# Design review: an antibody Fv against a SpoU-type methyltransferase

The starting design is an antibody Fv, a heavy and a light variable domain, that has no reliable modelled position on its target, a bacterial tRNA/rRNA methyltransferase SpoU type domain-containing protein. All structures and binding effects here are computed rather than measured, and may be mistaken.

Target sequence, possibly one domain of the protein: MVACAAMRSHVNLSHIVRTCGCFGISRVIACGAAGLHGRIARDGGLTVGLDVHRSLPPVLDRLRAEGFQLVGLEQTTHAERLFSFAFVPKTVLVVGNERTGLETDVLSRLDRVAEIPMAGLPHSLNAATSAAIAIYEYCRQHPAEGGVP

Starting design: VH: QVQLQQSGPRLVRPSQTLSLTCAISGDSITTSGERWSWIRQSPSRGLEWLGRTLYGSGAVNDYAVSVKSRITVNPDTSRNQFTLQLNSVTPEDTALYYCAREVLPEKGKLAWIFDYWGQGTLVTVSS VL: QSALTQPASVSGSPGQSITISCTGTSSDIGTGYGVNWYQQHPDKAPKVLLYEVSKRPSGVSSRFSGSKSGNTASLTISGLQAEDQADYHCSSYTPLRTWVFGGGTKLTVL

In silico complex, binder last:
Amino acid sequence: MVACAAMRSHVNLSHIVRTCGCFGISRVIACGAAGLHGRIARDGGLTVGLDVHRSLPPVLDRLRAEGFQLVGLEQTTHAERLFSFAFVPKTVLVVGNERTGLETDVLSRLDRVAEIPMAGLPHSLNAATSAAIAIYEYCRQHPAEGGVP
Amino acid sequence: QVQLQQSGPRLVRPSQTLSLTCAISGDSITTSGERWSWIRQSPSRGLEWLGRTLYGSGAVNDYAVSVKSRITVNPDTSRNQFTLQLNSVTPEDTALYYCAREVLPEKGKLAWIFDYWGQGTLVTVSS
Amino acid sequence: QSALTQPASVSGSPGQSITISCTGTSSDIGTGYGVNWYQQHPDKAPKVLLYEVSKRPSGVSSRFSGSKSGNTASLTISGLQAEDQADYHCSSYTPLRTWVFGGGTKLTVL
């Protein structure tokens, strides 16, 4: 499952939803205005349920109570590197805003944080690109959950 | 200017419930990004983190495995305080109990610290 | 049993440097969530000395430094002073959102 902070770009959310559709991830949670998600929901085909909420913290509290491990994707100092990160099957990947990343109230709720190590320049990636890399790695670890061939 | 003031009984009989209160001044228990913990100290085990509460749309609590079956930490937003309840105590629960605030000192980094501590409450568990 | 291992005591003379070790596992110190050090004078609550292995909060002397290699963190105190006589505690945050602490090290300044 993927949960997204409010995105400045509908293009980024659309790419995340399409990536989830391609890899068999069935649920995406987004934040934004009620009308924002209509067209974007169709980008995931019939296989992605898109739920839109006003903010992440209450949703994260509920998902944790349902037994999900909350994993942020953030370039923080020396958390856990994605290439050696062991995902549990019930994982929510939490993706931050393109400019501000994960806000403090979201960050304080996370169980773990994964980062994508970068050897070159620039030292940052687009939010949808970062999410796609993490989704692929999750699906590589859990083929029955994500359907990576 | 943040102060944590502890209160509660200093003697508890075995098998009873240990209850302590931590009152907060100069800050709010509802402040975003802050967490509120109980930590105890004994000569034999040193410092031991017990559990925490976080303000949210329901109690968001984490507990140490060693006490998880016996502990509850409850926020009280109306009184700006939080409590520790530890059930079924034994003499091994005798310790100096602290409440403490957890914060992230730097934005965007998951690097918690305990920056403010209560004065400590020595709780003795004996017959 | 996930307590971190520290020496029970260490001593040094004024002006010397000393190092206190803190050894854990790949599940705590080895995870990269950071290692904190706390200083505790008699009858006082602990005070944060270092966080994220080596970062000093405002007001902490540059005489205190930290490092980590694998599952072992180290606190180094240079230029020992009488007021450095205290207990020193290491701690590590874990992927389970828990804290583990060392048993503490009593520093005696001779």

Numbering runs sequentially along each chain, not by an antibody scheme. Binder residues are marked heavy or light.

## 1. Heavy Gly56Leu + heavy Ser57Thr + light Tyr33Arg

This mutant ranks lower than the starting design. It adds bulk to CDR-H2, giving up a flexible glycine, and replaces an aromatic ring in CDR-L1 with a positive charge. Neither design docks convincingly, so contacts cannot explain the drop.

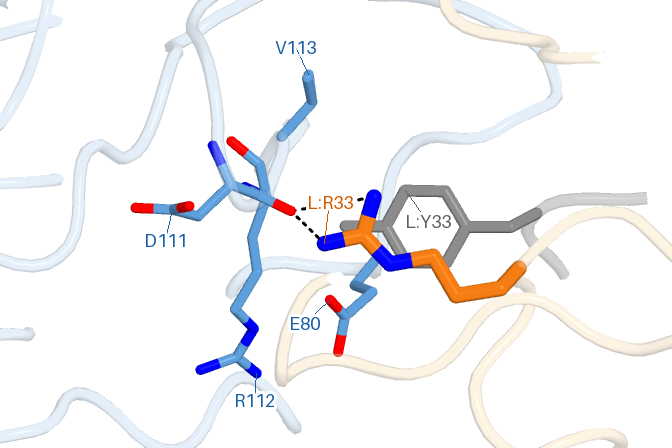
Light Tyr33Arg, with the old side chain gray, the new one orange, and target Glu80, Asp111, Arg112 and Val113 blue. Only one of the repeated predictions is pictured each time, with dashes for its possible hydrogen bonds; the text goes by what most predictions agree on, which may be fewer bonds.

## 2. Light Tyr33His

The predicted effect of light Tyr33His is negative. Histidine keeps a ring and can form hydrogen bonds, but has less reach than tyrosine. The binder's placement stays uncertain, leaving the cause unclear.

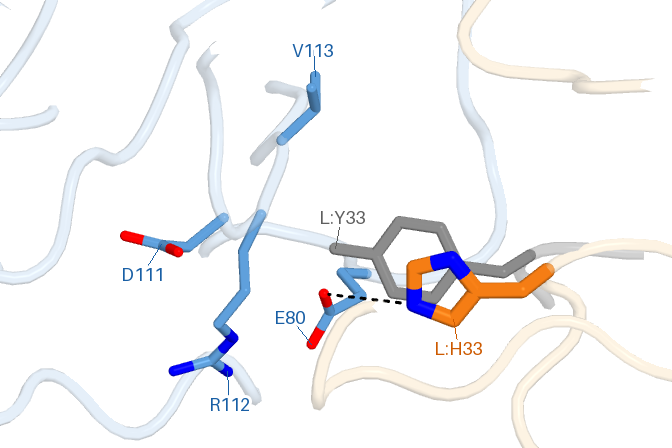
Light Tyr33His beside target Glu80, Asp111, Arg112 and Val113.

## 3. Heavy Leu54Val + heavy Gly108Gln

The calculation disfavors this pair, which shortens a hydrophobic side chain in CDR-H2 and adds a polar one in CDR-H3. Losing glycine may restrict the latter loop, but there is no dependable interface against which to check that idea.

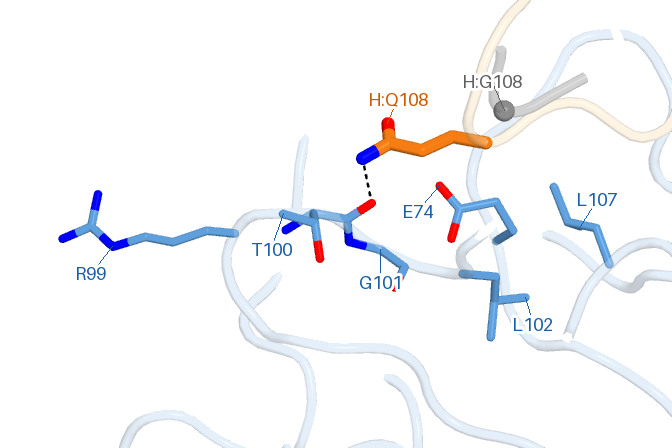
Heavy Gly108Gln with target Glu74, Arg99 through Leu102, and Leu107.

## 4. Heavy Leu110Val

Predicted affinity falls with heavy Leu110Val in CDR-H3. Valine is shorter and branches closer to the backbone, so it may reach a hydrophobic surface less easily, although the pose remains unresolved. The starting design is still the current lead.

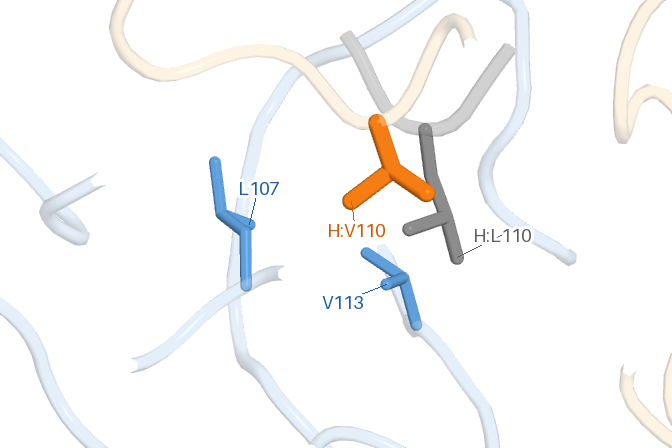
Heavy Leu110Val near target Leu107 and Val113.

## 5. Heavy Ala111Ser + light Pro95Thr

This mutant ranks higher and becomes the current lead. The binder now takes a defined position, yet neither new residue holds a lasting contact with the target. Both add hydroxyls, and removing proline frees the CDR-L3 backbone, so the benefit may come through the shapes of CDR-H3 and CDR-L3. Neither edit can be credited separately.

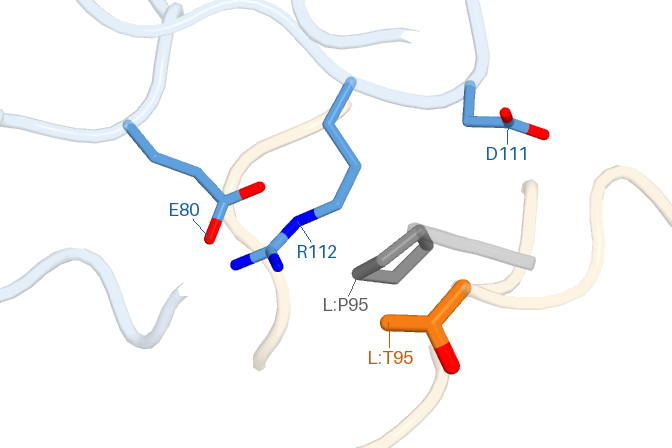
Light Pro95Thr with target Glu80, Asp111 and Arg112.

## 6. Light Tyr33Val + light Glu52Thr

Predicted affinity falls sharply. In the current lead, light Tyr33 hydrogen-bonds to target Glu80 and lies against it and target Arg112, while light Glu52 in CDR-L2 rests on and hydrogen-bonds to target His78. Valine has no polar group to offer, and threonine is shorter than glutamate. The mutant loses its defined pose, suggesting that one or both positions help anchor the light chain.

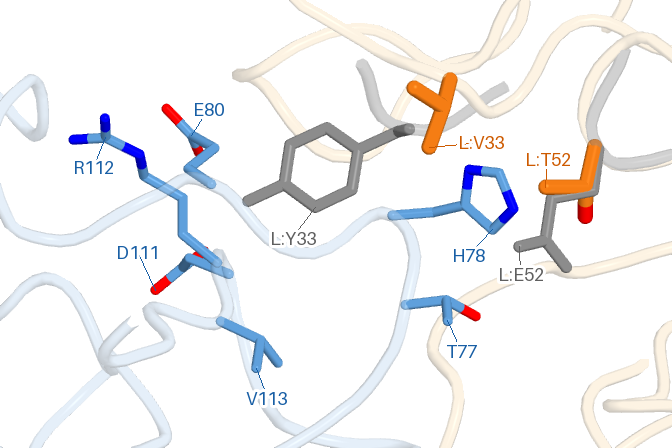
Light Tyr33Val + light Glu52Thr laid onto the earlier design's pose, near target His78, Glu80 and Arg112.

## 7. Light Lys55Phe

Light Lys55Phe is favored by the calculation and carried forward. The CDR-L2 lysine only grazes target Thr77, and phenylalanine finds no steady partner, so the effect appears indirect. Elsewhere, heavy Ser32 gains a hydrogen bond to target Asp105, heavy Val60 meets target Arg64, and heavy Leu110 trades target Arg112 for Thr77.

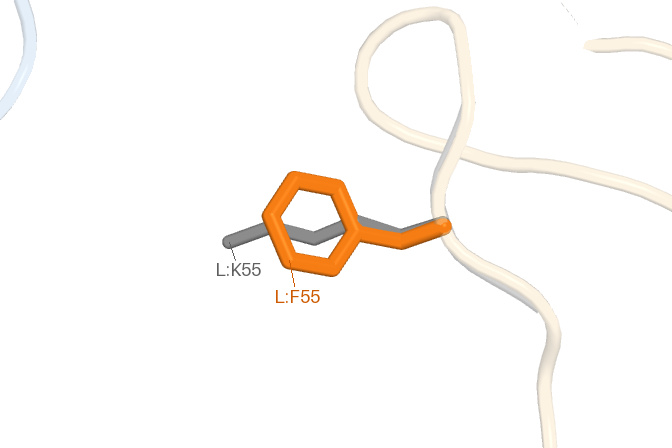
Light Lys55Phe, with the old binder laid onto the new pose and no target residue close enough to draw.

## 8. Heavy Val60Pro + light Tyr33Phe

The pair ranks far lower, and the binder can no longer be placed with confidence. Light Tyr33 in the current lead hydrogen-bonds to target Glu80 and the backbone of target Val113, and phenylalanine lacks the hydroxyl suited to that role. Heavy Val60 leans on target Arg64, and proline there could distort CDR-H2. Either edit might account for the loss.

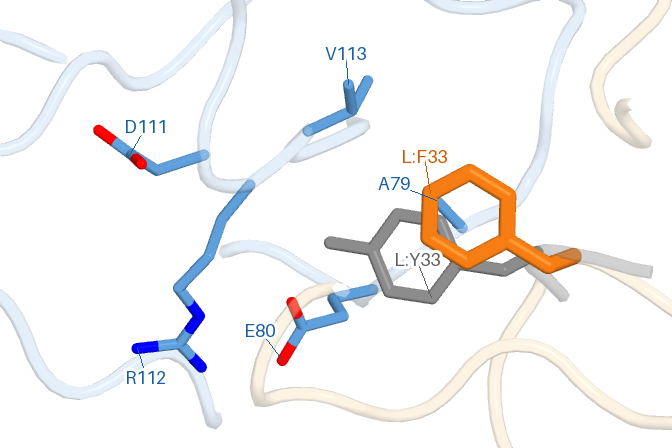
Light Tyr33Phe superimposed on the earlier design's pose, with target Ala79, Glu80, Arg112 and Val113.

## 9. Heavy Ser32Asp + light Thr31Ser + light Thr94Ile

The predicted effect is positive, and all three edits enter the current lead. Their own contacts do not explain why. Heavy Asp32 in CDR-H1 touches target Asp105, replacing serine's hydrogen bond with a close approach of negative charges. Light residue 31 shifts from brushing target Ala79 to brushing Glu80, and light residue 94 remains without a steady contact.

The gain may lie at light Leu96, which forms a backbone-to-backbone hydrogen bond with target Asp111 and settles against target Arg112. That could offset losses, including the backbone bond between light Gly32 and target Ala79.

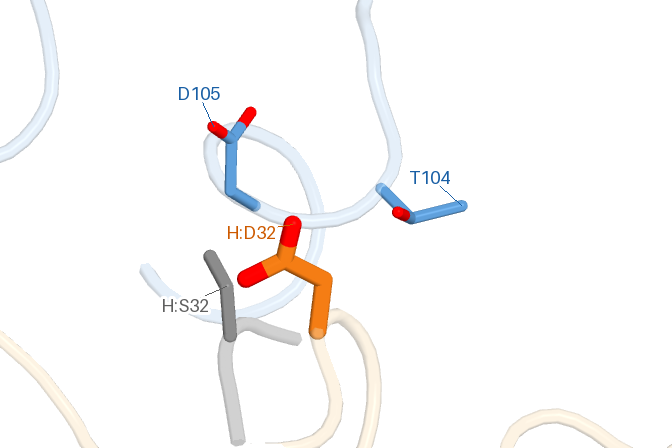
Heavy Ser32Asp beside target Thr104 and Asp105.

## 10. Heavy Pro105Leu + light Tyr33His

Predicted affinity rises, making this the current lead. Light His33 gives up tyrosine's hydrogen bonds and only skims target His78 and Glu80. Heavy residue 105 has no stable contact before or after, but nearby heavy Lys107 gains hydrogen bonds to the target backbone at Thr100 and Leu102 and packs against target Leu107.

Removing proline may let CDR-H3 rearrange. Light Tyr33His alone is disfavored in mutant 2, but that different background cannot settle which edit helps here.

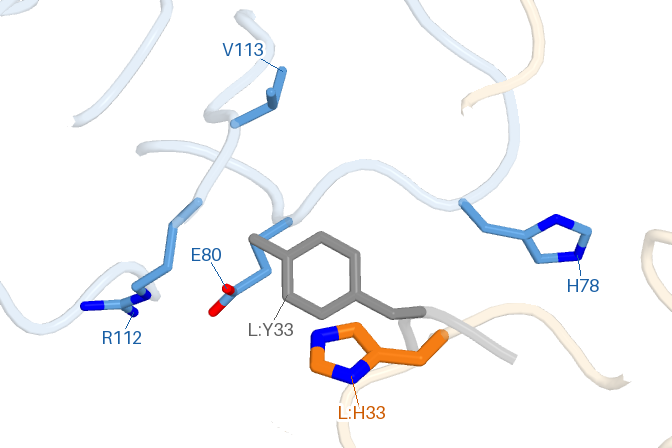
Light Tyr33His with target His78, Glu80, Arg112 and Val113.

## 11. Heavy Asp32Ser + heavy Lys107Arg + light His33Leu

This combination ranks lower. Heavy Ser32 recovers its hydrogen bond to target Asp105, and light Leu33 is as loosely engaged as the histidine. Heavy Arg107, however, keeps none of lysine's contacts, including its bonds to the target backbone and a salt bridge with target Glu103. The broader guanidinium group may fit that loop poorly despite carrying the same charge.

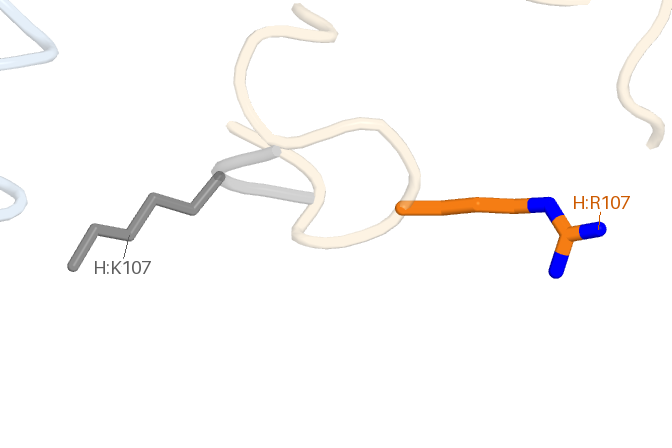
Heavy Lys107Arg, with the old binder overlaid on the new pose and no target residue within drawing range.

## 12. Heavy Val60Tyr + heavy Lys107His + light Leu96Gln

The calculation strongly disfavors this mutant and finds no reliable pose. Each edit disturbs a contact: heavy Val60 with target Asp61, heavy Lys107 with the target stretch around Glu103, and light Leu96 with target Asp111 and Arg112. Tyrosine's bulk, histidine's shorter and mostly neutral side chain, and glutamine's polarity are all plausible causes.

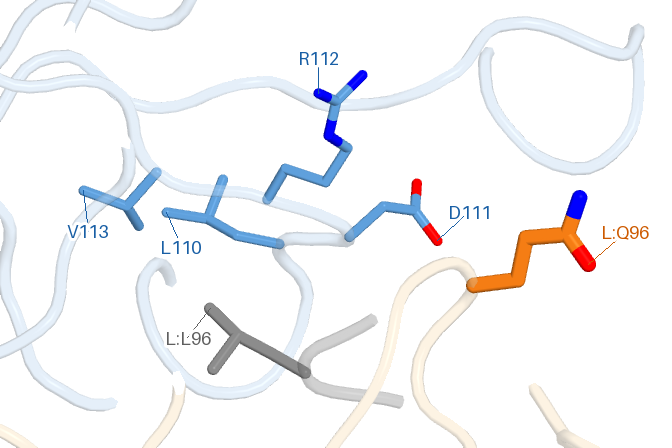
Light Leu96Gln placed on the earlier design's pose, alongside target Leu110 through Val113.

## 13. Heavy Asp32Ser + light Gly32Tyr + light Thr95Ser

Here the predicted effect is negative. Where glycine merely grazes target His78, light Tyr32 lies against target Glu80 and Arg81 and hydrogen-bonds to the latter. However, heavy Ser32 and light Ser95 retain only faint contact with target Asp105 and Asp111, respectively, and heavy Leu104 leaves target Leu107. That lost packing may outweigh the gains here and elsewhere.

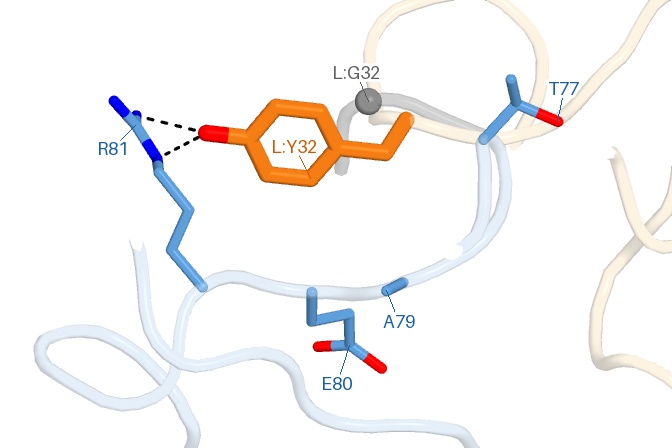
Light Gly32Tyr near target Thr77, Ala79, Glu80 and Arg81.

## 14. Heavy Ile113Thr + light Phe55Lys + light Thr98Val

These edits rank higher together and give the new current lead, with the original light Lys55 restored. None of the positions steadily touches the target before or after. Heavy Ser57 and light Glu52 gain hydrogen bonds from their backbones to target Asp61 and His78, respectively, while heavy Lys107 loses its bonds to the target backbone and heavy Leu54 leaves target Arg109. A resettling of the loops may explain the gain.

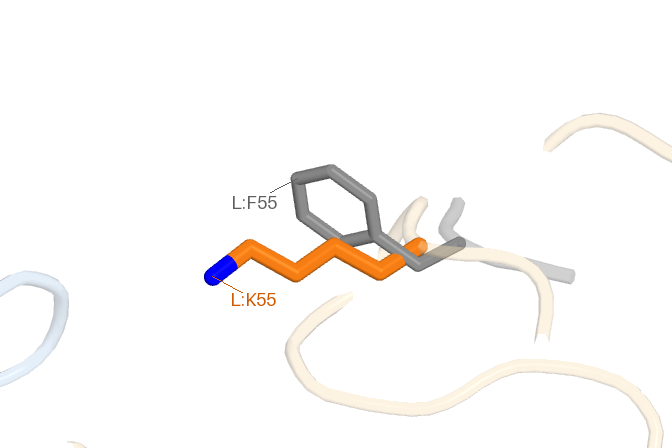
Light Phe55Lys, with no target residue near enough to show.

## 15. Heavy Ala59Trp + heavy Ser111Ala + heavy Thr113Pro

Predicted affinity falls steeply. Heavy Ala59 in CDR-H2 fits against Ala65 on a target helix, a contact the much larger tryptophan fails to keep. Heavy positions 111 and 113 still lack steady partners, though proline could reshape CDR-H3. Heavy Tyr55 also loses its backbone bond to target Arg109, and heavy Leu104 its packing with target Leu107, suggesting a disturbance across both loops.

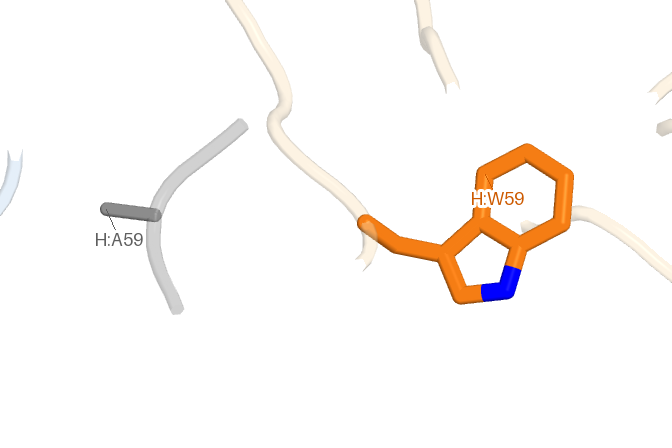
Heavy Ala59Trp, with the old binder set onto the new pose and no target residue close enough to appear.

## 16. Light His33Asn + light Leu96Asn + light Arg97Lys

The predicted effect is strongly negative. Light Asn33 loses the hydrogen bond that histidine makes to target Glu80 in the current lead. Light Asn96 keeps the backbone pairing with target Asp111 and adds polar bonds, but gives up leucine's packing. Light Lys97 forms a salt bridge with target Asp111, abandoning arginine's spread across target Arg64, Arg109 and Leu110 and its bond to the Arg109 backbone. The new polar contacts seem a poor substitute for close fit.

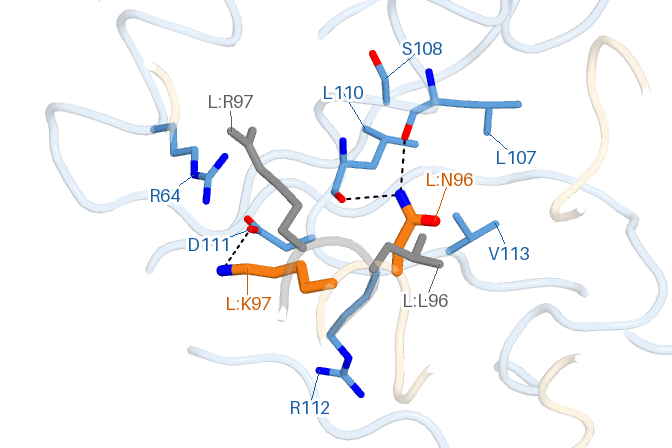
Light Arg97Lys + light Leu96Asn among target Arg64, Leu107, Leu110, Asp111 and Arg112.

## 17. Heavy Tyr55Asp + heavy Asn61Asp + light Ser31His

This mutant ranks much lower. Locally it looks attractive: heavy Asp55 exchanges a backbone hydrogen bond for a salt bridge with target Arg109, and light His31 turns a glancing contact with target Glu80 into packing and a hydrogen bond. Heavy residue 61 still only brushes target Arg64.

The cost may arise elsewhere, as heavy Ser57 and light His33 lose their hydrogen bonds and heavy Leu104 separates from target Leu107. The two light-chain histidines may compete for target Glu80.

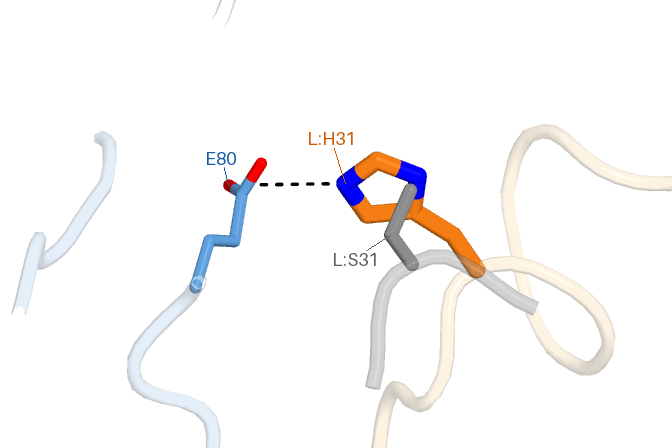
Light Ser31His next to target Glu80.

## The best design and what the predictions favor

Mutant 14 is the best overall, ranking far higher than the start, with a confidently modelled interface. It carries heavy Ser32Asp + Pro105Leu + Ala111Ser + Ile113Thr and light Thr31Ser + Tyr33His + Thr94Ile + Pro95Thr + Thr98Val.

Final design: VH: QVQLQQSGPRLVRPSQTLSLTCAISGDSITTDGERWSWIRQSPSRGLEWLGRTLYGSGAVNDYAVSVKSRITVNPDTSRNQFTLQLNSVTPEDTALYYCAREVLLEKGKLSWTFDYWGQGTLVTVSS VL: QSALTQPASVSGSPGQSITISCTGTSSDIGSGHGVNWYQQHPDKAPKVLLYEVSKRPSGVSSRFSGSKSGNTASLTISGLQAEDQADYHCSSYITLRVWVFGGGTKLTVL

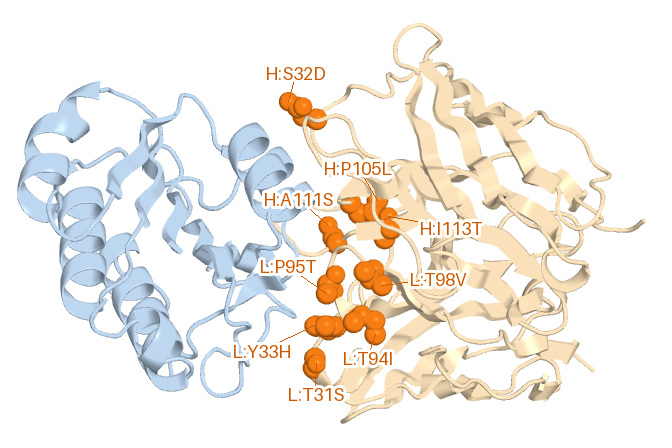
The whole final complex, with the target pale blue, the binder pale orange, and side chains that differ from the start as orange spheres.

On the heavy chain, the predictions favor hydrophobic CDR-H3 side chains: heavy Leu104 against target Thr104 and Leu107, heavy Leu110 against target Thr76, Ala79 and Val113, and heavy Trp112 against target Ser108, whose backbone also bonds to heavy Arg35. Compact heavy Ala59 and Val60 suit the target helix at Asp61 and Ala65. Backbone bonds from heavy Tyr55 and Ser57 add support, as does a salt bridge from heavy Asp62 to target Arg64.

On the light chain, they favor Thr95, Leu96 and Arg97 fitted along target Arg109 through Arg112, combining packing with backbone hydrogen bonds. Light Glu52 and Val53 cover target His78. Light position 33 appears to prefer a hydrogen-bonding ring facing target Glu80, either tyrosine or histidine depending on the background.

Favored mutants often alter residues with little direct contact, including prolines in the CDR3 loops, although grouped edits leave individual contributions uncertain. The predictions argue against combinations that introduce proline, crowd CDR-H2 with large rings, or trade established packing for an extra salt bridge or hydrogen bond.